# Substitutions in an antibody Fv designed against a bacterial aldolase

The target is 2,4-dihydroxyhept-2-ene-1,7-dioic acid aldolase from Planktotalea frisia.

Target sequence, possibly one domain of the protein: MKAIASFPTHSANRYLAQLCDHFGRKIKAEHGDAKGSIEFSFGRCQLTASDSDLEILAQADDQTRLDQVIGILTSHLERFAFRENPFLDWQKIETNQPT

Starting Fv, with VH and VL each numbered sequentially: VH: DVQLQQSGAELVRPGASVKLSCKASGYTLTKYFYHWVKQTPVHGLEWIGAINLLRGTTAYSQKFKGKATKTADKSSSTAYMELRSLTSEDSAVYYCTIEPQGELYLAYWGQGTLVTVSS VL: DIVMTQSPKSMSMSVGERVTLSCKASENIIFMESWYQQKPEQSPKLLIYGADTRFTGVPDRFTGSGSATDFTLTLSSVQAEDLADYYCGQSLTKPFTFGAGTKLELK

This is the structural model for those sequences.
């Protein structure tokens, strides 16, 4: 199961690095070249930064675990982006979509 | 260290409102989220909510929506919390506590304000 | 809401004894767990954050450990000034929640 969100910001790569460095203290996380990944025991995410946007893709095996990944990322971004008003509009991605 | 000074104890009647204050030592407007925590013997520590004084943005525990309203005075860097329609269930010690931005913990706590609701 | 369950509810100890307090979360909170000390007539004070990091000024005899759902606070040698209530809490998601506390008493 997957969900995606975007956060318009000119500080995208900074927040990407903050998220990856924060979790990387105790779990597998890495970043470079404006991309990052975090591997939770219950799911994972991929982060992509542009000059004007932070994109986050969350993945997990079921809805409960996906909601955990989403909640963690949202709560941390809100607390790192103290001087902004971050809003993550998470959209579910259909897992059975035909190509 | 940051010192948090809360307003004094309140003795109030049921149905009234009370407004509590919390002021940190030094300049804190851009450094901390301000949180409020209720303590009773029966329920222990309960998080009420938080406010970002710089942005004016708030968060509330669902349990305290409609009961508590958080406001701020940016010029004095003072956080306020109003409790309305008081009942005996609102009798408690109310703590102000601050979370350093980017640190994700409740670092410093005020001395607490005792609110007693009696008929 | 994430439920934080502490055990034991209370214990009586002699000075110099080793104490271990338990805190369990109803969901995986990774390492977003903290410990607080509250002495009689005082406000809570932060001891441990991030599961295992001592806050400024906290004596080395306090050690936090654990991850995911199971956390402990260990006091290697209890002192008379350690008589207090001890609370764990989580700051991963709102609402932030606390355990019911463990009362540490000296015999």
């Amino acid at each position: 199961m997957k969900a995606i969100a975007s956060f318009p910001t000119h500080s995208a790569n900074r927040y990407l690095a903050q998220l990856c460095d924060h979790f990387g203290r105790k779990i597998k996380a890495e970043h470079g070249d404006a991309k990052g990944s975090i591997e939770f025991s219950f799911g994972r995410c991929q982060l992509t930064a542009s000059d004007s946007d932070l994109e986050i893709l969350a993945q997990a095996d079921d809805q409960t675990r996906l909601d955990q990944v989403i909640g963690i990322l949202t709560s941390h971004l809100e607390r790192f982006a103290f001087r902004e008003n971050p809003f993550l509009d998470w959209q579910k991605i259909e897992t059975n979509q035909p190509t | 260290d940051v010192q948090l000074q809360q307003s004094g104890a309140e003795l109030v009647r049921p149905g009234a409102s009370v407004k509590l204050s919390c002021k940190a030592s030094g300049y804190t407007l851009t450094k901390y989220f301000y949180h409020w925590v209720k303590q009773t013997p029966v329920h222990g520590l309960e998080w009420i909510g938080a406010i970002n004084l710089l942005r004016g943005t708030t968060a509330y525990s669902q349990k305290f929506k409609g009961k508590a309203t958080k406001t701020a005075d940016k010029s004095s860097s003072t956080a306020y919390m109003e409790l309305r329609s008081l009942t005996s269930e609102d009798s408690a010690v109310y703590y102000c506590t601050i979370e350093p931005q980017g640190e994700l913990y409740l670092a410093y706590w005020g001395q607490g304000t005792l609110v007693t609701v009696s008929s | 809401d994430i439920v934080m369950t502490q055990s034991p509810k209370s214990m009586s100890m002699s000075v110099g004894e080793r104490v271990t307090l338990s805190c369990k979360a109803s969901e995986n909170i990774i390492f977003m767990e903290s410990w607080y000390q509250q002495k009689p007539e005082q406000s809570p004070k932060l001891l441990i954050y991030g599961a295992d990091t001592r806050f400024t000024g906290v004596p080395d005899r306090f050690t936090g450990s654990g991850s995911a759902t199971d956390f402990t606070l260990t006091l290697s040698s209890v002192q008379a000034e350690d008589l207090a209530d001890y609370y764990c809490g989580q700051s991963l998601t709102k609402p932030f929640t606390f355990g019911a506390g463990t009362k540490l008493e000296l015999k």

All structures and binding outcomes here are computed predictions, and none has been checked by experiment.

## Candidate 1: VH L104E

VH L104, in CDR-H3, rests against target H22, H76, R79 and F80, and this candidate replaces it with glutamate. Put simply, VH L104E is predicted to make the binder stick far less tightly.

No reliable pose emerges, so the new contacts are unknown. A likely cause is the cost of burying a charge among aromatic rings, even with an arginine nearby. The starting design remains the parent sequence.

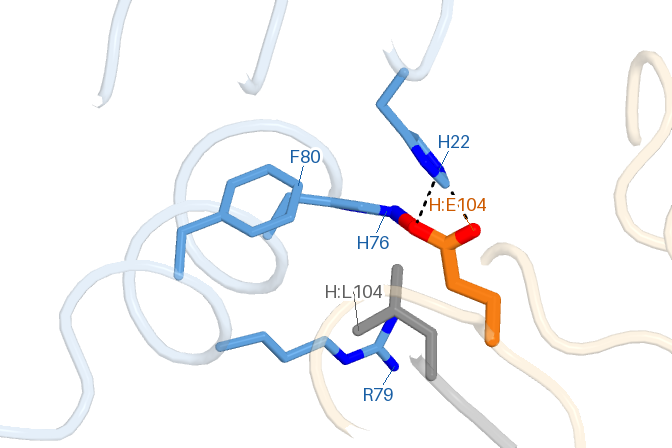
VH L104E beside target H22, H76, R79 and F80, with the old side chain gray, the new one orange and target residues blue. Each close-up shows one of several predicted models, with close polar atoms joined by dashes; the discussion ignores those that don't recur across predictions.

## Candidate 2: VH N52H, L54I and R55S

In CDR-H2, VH N52 touches target F82 and hydrogen-bonds to its backbone, VH L54 lies against target F82 and R83, and VH R55 meets target E84. With histidine, isoleucine and serine in their places, the predicted hold on the target loosens sharply.

The binder cannot be placed with confidence. Losing the asparagine's hydrogen bond is one possible reason, but the three effects cannot be separated. None is kept.

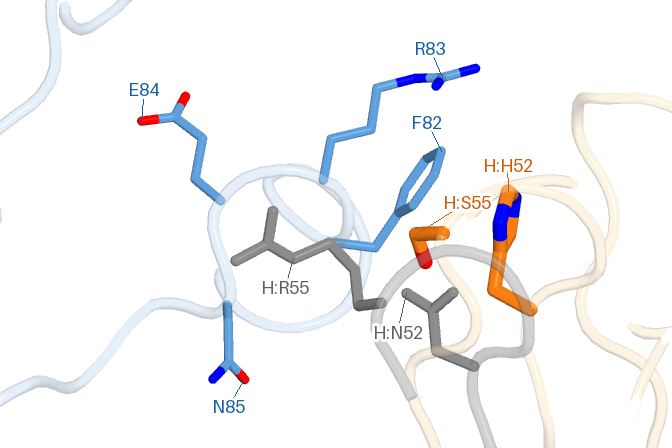
VH R55S and N52H with target F82, R83, E84 and N85.

## Candidate 3: VH E99Q

VH E99, in CDR-H3, forms a salt bridge with target R79, and glutamine keeps its shape while removing its charge. As for the outcome, the binder ends up binding far worse in the prediction.

There is no dependable pose to inspect, but such a conservative substitution suggests that the charge itself matters. The parent sequence keeps its glutamate.

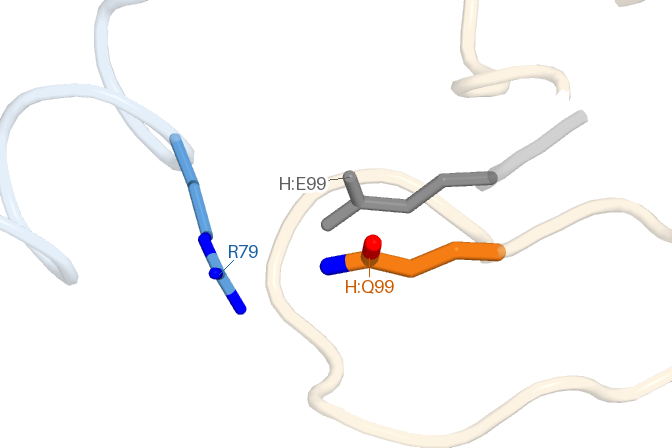
VH E99Q with target R79.

## Candidate 4: VH L54Y and VL L92I

Two leucines change: VH L54, which contacts target F82 and R83, and VL L92 in CDR-L3, which contacts target I72. In short, the pair makes the modelled binder stick more tightly.

VH Y54 keeps the same partners, while VL I92 stays on target I72 and adds a backbone hydrogen bond to target S75. Elsewhere, VH L104 gains a backbone hydrogen bond to target R79, VL F31 reaches target R25, and VL T93 meets target I72. The loops may be seating more closely, though neither substitution can be credited alone. Both enter the parent sequence.

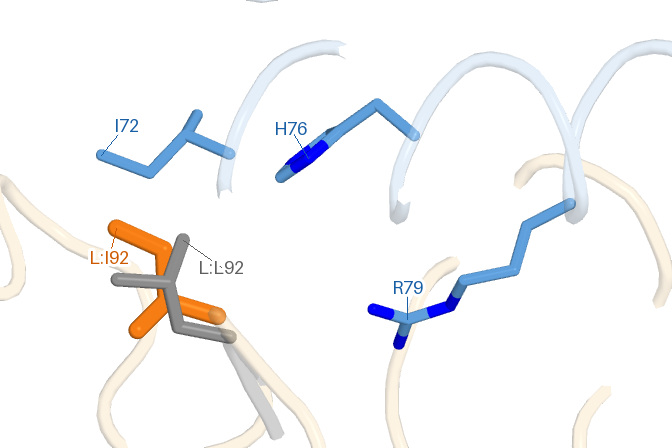
VL L92I with target I72, H76 and R79.

## Candidate 5: VH N52L, VH Y54R and VL F96W

VH N52 bonds to the backbone of target F82, VH Y54 covers target F82 and R83, and VL F96 in CDR-L3 leans on target R79. With leucine, arginine and tryptophan there, the computed hold becomes much looser.

No trustworthy pose results, and each substitution is suspect. Leucine's side chain cannot hydrogen-bond, arginine brings a like charge toward target R83, and tryptophan needs extra room. The parent sequence stands.

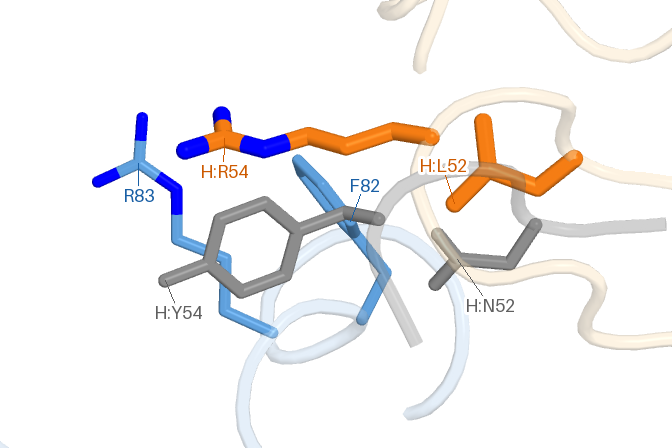
VH Y54R and N52L with target F82 and R83.

## Candidate 6: VL G50A and D52R

In CDR-L2, VL G50 only grazes target R25, while VL D52 forms a salt bridge with target K26. As for adding a methyl group at the first and reversing the charge at the second, the binder is predicted to end up binding far worse.

Its placement is uncertain. Repulsion between the new arginine and target R25 and K26 is plausible, although the alanine could also contribute. Both substitutions are dropped.

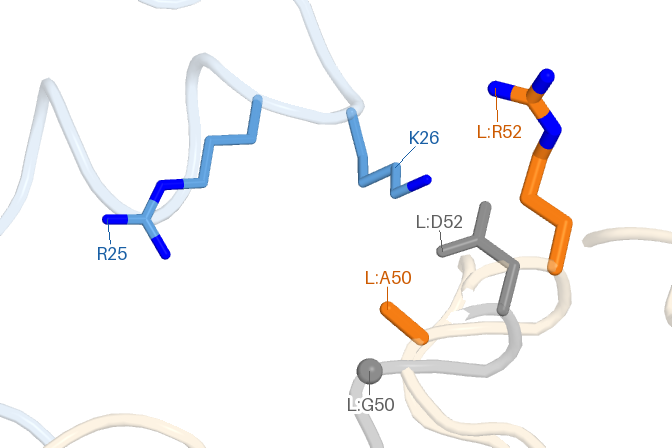
VL D52R and G50A with target R25 and K26.

## Candidate 7: VH R55T and Q101A

VH R55 now lies along target R83, E84 and N85, and VH Q101 in CDR-H3 touches target F82 and hydrogen-bonds to the backbone of target F80. Put simply, shortening them to threonine and alanine is expected to make the binder stick more tightly.

VH T55 retains target R83 and E84, and VH A101 retains target F82. The glutamine's hydrogen bond disappears, as does the packing of VH N52 against target F82, so the contacts do not explain the gain. This candidate becomes the parent sequence.

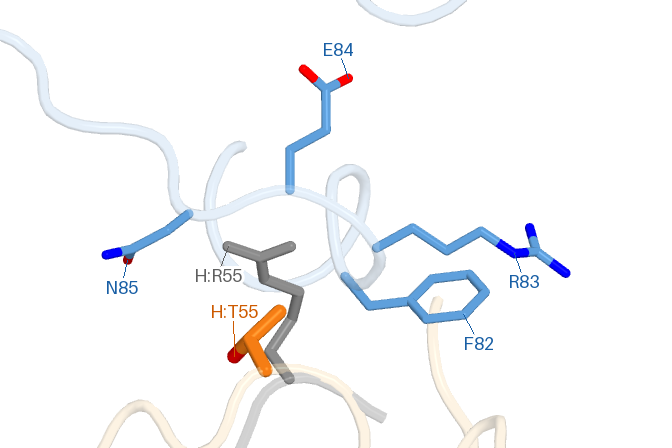
VH R55T with target F82, R83, E84 and N85.

## Candidate 8: VL E27D and S91V

VL E27 in CDR-L1 just brushes target Q68, and VL S91 in CDR-L3 makes a backbone hydrogen bond to target R79. With aspartate and valine, the predicted hold is essentially unchanged.

Both contacts persist, amid some packing shifts around target I72 and H76. A marginal contact and a main-chain bond probably depend little on these side chains. Neither substitution is carried forward.

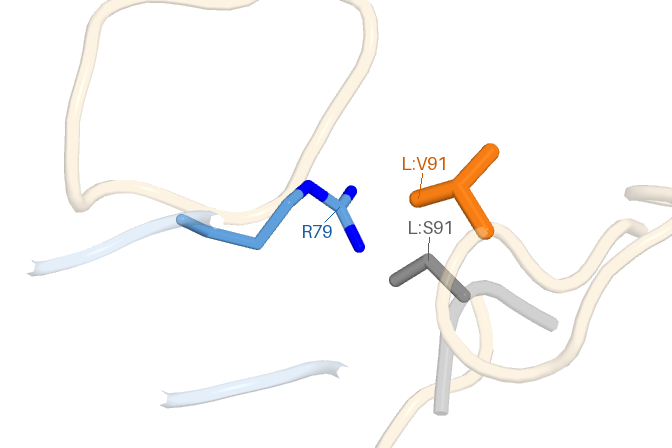
VL S91V with target R79.

## Candidate 9: VH N52L, VH Y54I and VL I30M

VH N52 bonds to the backbone of target F82, VH Y54 touches target R83, and VL I30 in CDR-L1 nestles against target F23, I27 and F40. As for leucine, isoleucine and methionine at these sites, the modelled binder ends up binding far worse.

The new contacts cannot be read reliably. Replacement of VH N52 again accompanies a large loss, which points toward its hydrogen bond without clearing the other substitutions. The parent sequence is retained.

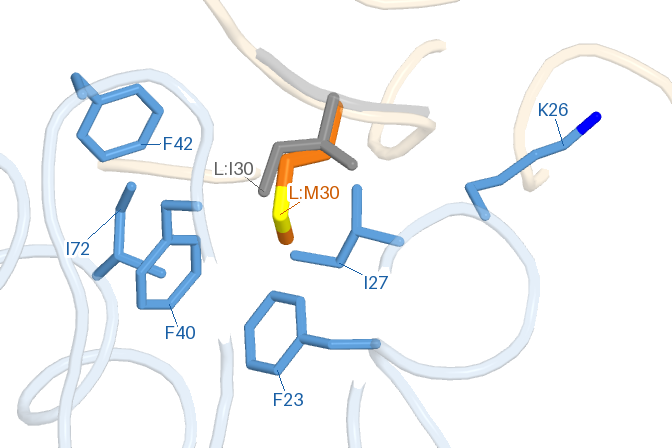
VL I30M, laid onto the earlier design's pose, with target F23, K26, I27, F40, F42 and I72.

## Candidate 10: VL N28Y and T93N

VL N28 in CDR-L1 hydrogen-bonds to target S41 and touches target F42, while VL T93 in CDR-L3 contacts target I72. In plain terms, tyrosine and asparagine here are predicted to make the binder stick less tightly.

VL Y28 touches both partners but makes no hydrogen bond. VL N93 shifts to target G71, and VL I92 loses its backbone bond to target S75. The missing polar contacts and reduced packing against target I72 may each play a part. The pair is discarded.

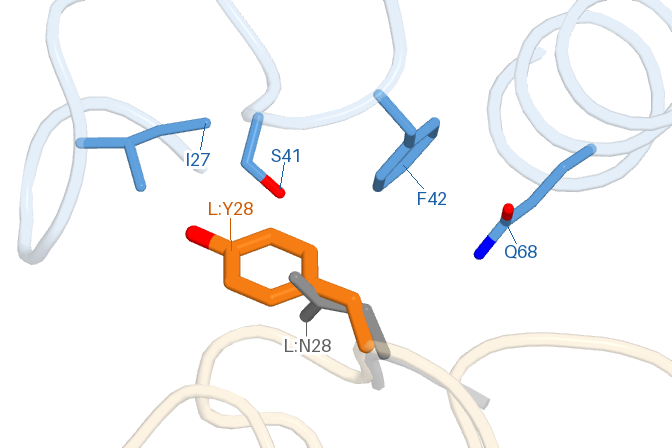
VL N28Y with target I27, S41, F42 and Q68.

## Candidate 11: VL F96W

The ring of VL F96 lies against target R79, and this time tryptophan is the only substitution. With VL F96W, the computed hold on the target loosens greatly.

VL W96 scarcely reaches target R79. VH L104 loses target H22 and F80, and VL I30 loses target F23. New contacts, including a hydrogen bond from VH Y54 to target R83, do not compensate. The larger ring seems to unsettle the surrounding interface, so the parent sequence keeps phenylalanine.

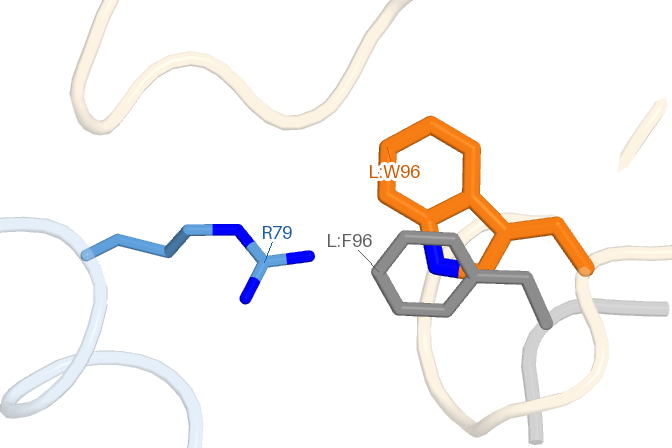
VL F96W with target R79.

## Candidate 12: VH N52I, VH T55Y and VL D52T

VH N52 bonds to the backbone of target F82, VH T55 touches target R83 and E84, and VL D52 now pairs with both target R25 and K26. As for isoleucine, tyrosine and threonine in their places, predicted binding ends up far worse.

No convincing pose is found. Removing a hydrogen-bonding amide and a salt-bridging charge together could explain this, as could the tyrosine's bulk. Nothing is carried forward.

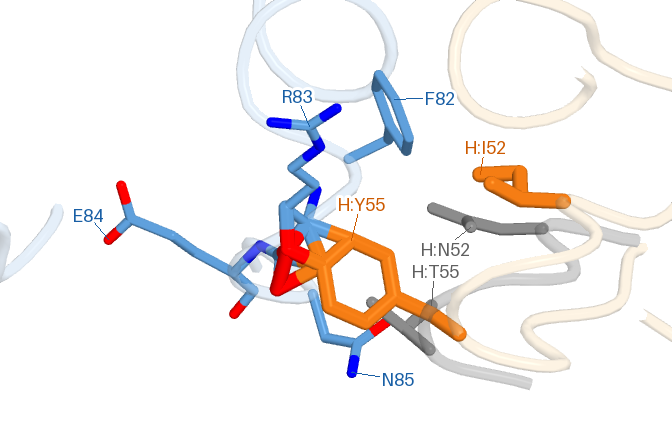
VH T55Y and N52I with target F82, R83, E84 and N85.

## Candidate 13: VL T93V

VL T93 sits against target I72, and valine exchanges its hydroxyl for a methyl group. Put simply, VL T93V makes the binder stick more tightly in the prediction.

VL V93 touches the same residue, with no changes in contacts elsewhere. A fully nonpolar side chain of similar shape probably suits the target's isoleucine better and costs less to remove from water. Valine joins the parent sequence.

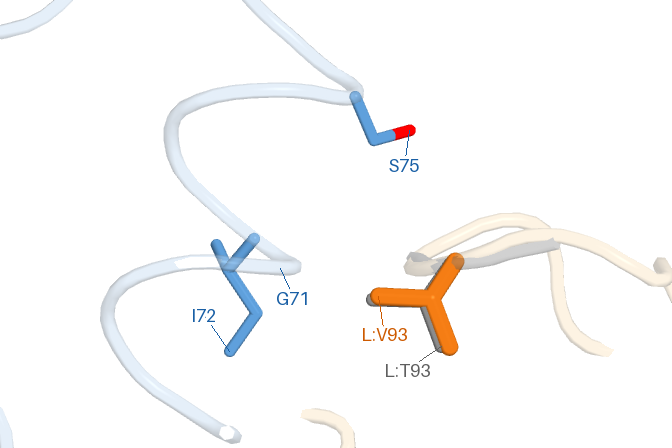
VL T93V with target G71, I72 and S75.

## Candidate 14: VH E99Q and VL N28W

VH E99 pairs with target R79, and VL N28 bonds to target S41 while touching target F42. With glutamine and tryptophan, the modelled hold slackens drastically.

The complex has no reliable geometry. VH E99Q causes a large loss alone in candidate 3 and may suffice here, so little can be learned about the tryptophan. The parent sequence is unchanged.

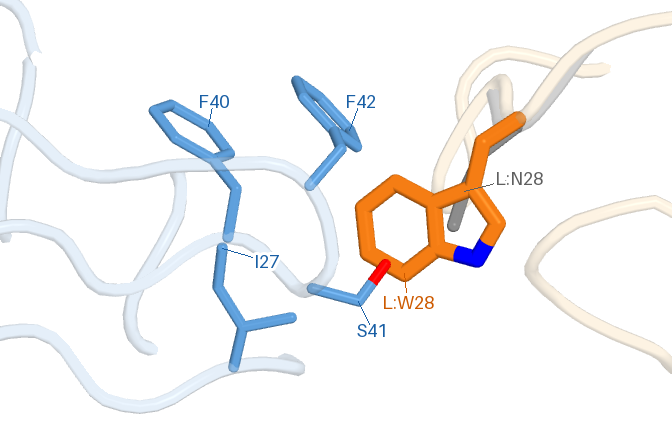
VL N28W with target I27, F40, S41 and F42.

## Candidate 15: VH K31G and L104F

VH K31 in CDR-H1 skims target F82. VH L104 contacts target H22, R79 and F80, with a backbone hydrogen bond to that arginine. As for glycine and phenylalanine here, the binder is expected to bind about as well as before.

VH G31 remains marginal. VH F104 adds target H76 but loses the backbone bond, while VH G102 gains a main-chain bond with target R79 and VL F31 loses target R25. Gains and losses may cancel, and the pair is not kept.

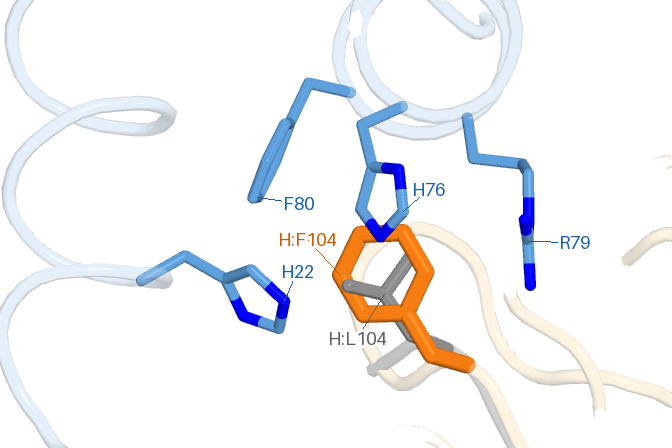
VH L104F with target H22, H76, R79 and F80.

## Candidate 16: VH L104F, VL M32E and VL S91T

VH L104 contacts target H22, R79 and F80, VL M32 in CDR-L1 touches target H22, and VL S91 makes its backbone bond to target R79. In short, phenylalanine, glutamate and threonine are predicted to make the binder stick more tightly.

VL E32 hydrogen-bonds to target H22 and H76, and VL T91 preserves the backbone bond. The changes around VH F104, VH G102 and VL F31 repeat those of candidate 15, and VH N52 and Y54 regain packing against target F82. A carboxylate between two histidines is an attractive explanation, but it is never tested alone. All three substitutions enter the parent sequence.

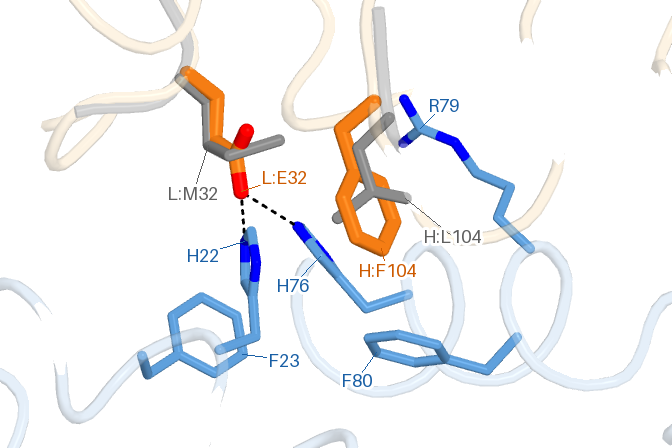
VH L104F and VL M32E with target H22, F23, H76, R79 and F80.

## Candidate 17: VH Y32F

VH Y32 in CDR-H1 makes only glancing contact with target F82, and phenylalanine removes its hydroxyl. With VH Y32F, the predicted hold stays about the same.

VH F32 has no persistent target contact, which suggests that the hydroxyl contributes little. The parent sequence keeps tyrosine.

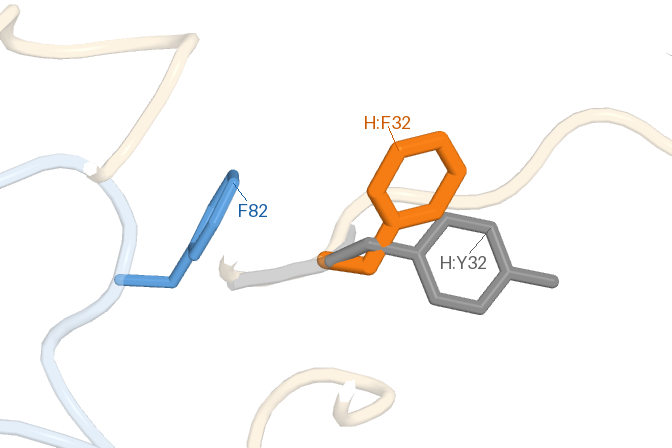
VH Y32F with target F82.

## Candidate 18: VH K31G and VL K94Y

VH K31 now rests against target F82 and R83, close to the latter's positive charge, and VL K94 in CDR-L3 forms a salt bridge with target E78. As for exchanging these lysines for glycine and tyrosine, computed binding ends up much as before.

VH G31 only grazes target F82, and VL Y94 only grazes target R79. VL I92 gains a backbone bond to target R79, while VH N52 and T57 lose packing against target F82 and N85, respectively. Relief of repulsion may offset the lost salt bridge, or neither may matter much. The pair is not adopted.

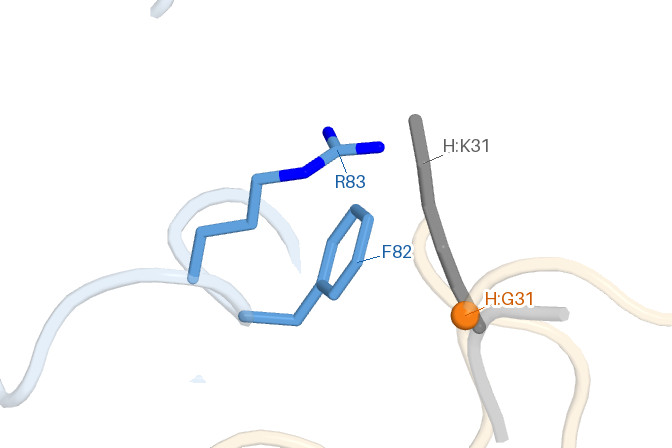
VH K31G with target F82 and R83.

## The resulting design

Candidate 16 is the best overall, with a confidently modelled interface and far better predicted binding than the start. It carries VH L54Y, R55T, Q101A and L104F, together with VL M32E, S91T, L92I and T93V.

Final sequence: VH: DVQLQQSGAELVRPGASVKLSCKASGYTLTKYFYHWVKQTPVHGLEWIGAINLYTGTTAYSQKFKGKATKTADKSSSTAYMELRSLTSEDSAVYYCTIEPAGEFYLAYWGQGTLVTVSS VL: DIVMTQSPKSMSMSVGERVTLSCKASENIIFEESWYQQKPEQSPKLLIYGADTRFTGVPDRFTGSGSATDFTLTLSSVQAEDLADYYCGQTIVKPFTFGAGTKLELK

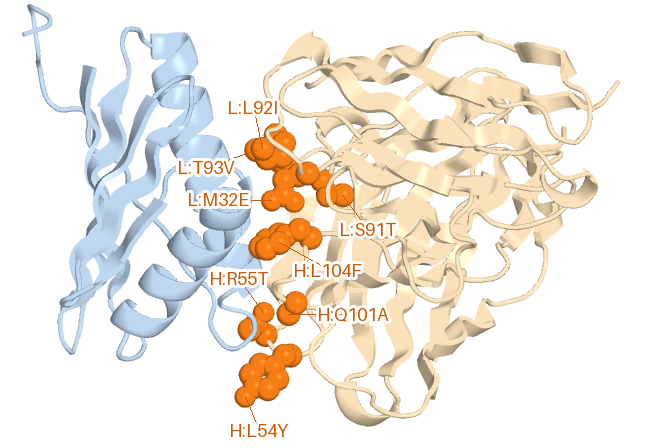
The whole final complex, with the target pale blue, the binder pale orange and side chains that differ from the start as orange spheres.

## What this target wants from a binder

The predictions favor a binder built around target R79, with a negative charge at VH 99, phenylalanine at VL 96 and backbone hydrogen bonds from VH 102 and VL 91. Beside them, target H22, H76 and F80 accept leucine or phenylalanine at VH 104, and the best design offers the histidines a glutamate at VL 32.

Nonpolar patches are matched by nonpolar side chains: VL I92 and V93 on target I72, and VL I30 and F31 around target F23. The predictions also favor keeping VH N52 for the backbone of target F82, VL D52 for target K26, and VL N28 for target S41, although that evidence comes entirely from combined substitutions. Tyrosine at VH 54, threonine at VH 55 and alanine at VH 101 appear to suit the target loop from F82 to E84. VH 31 and 32 and VL 27, 91 and 94 tolerate the side chains tried.

The clearest things to avoid, each predicted to be very costly alone, are neutralizing VH E99, placing glutamate at VH 104 and enlarging VL F96 to tryptophan. More tentatively, the predictions disfavor arginine at VL 52 or VH 54, where it would face the target's own positive charges.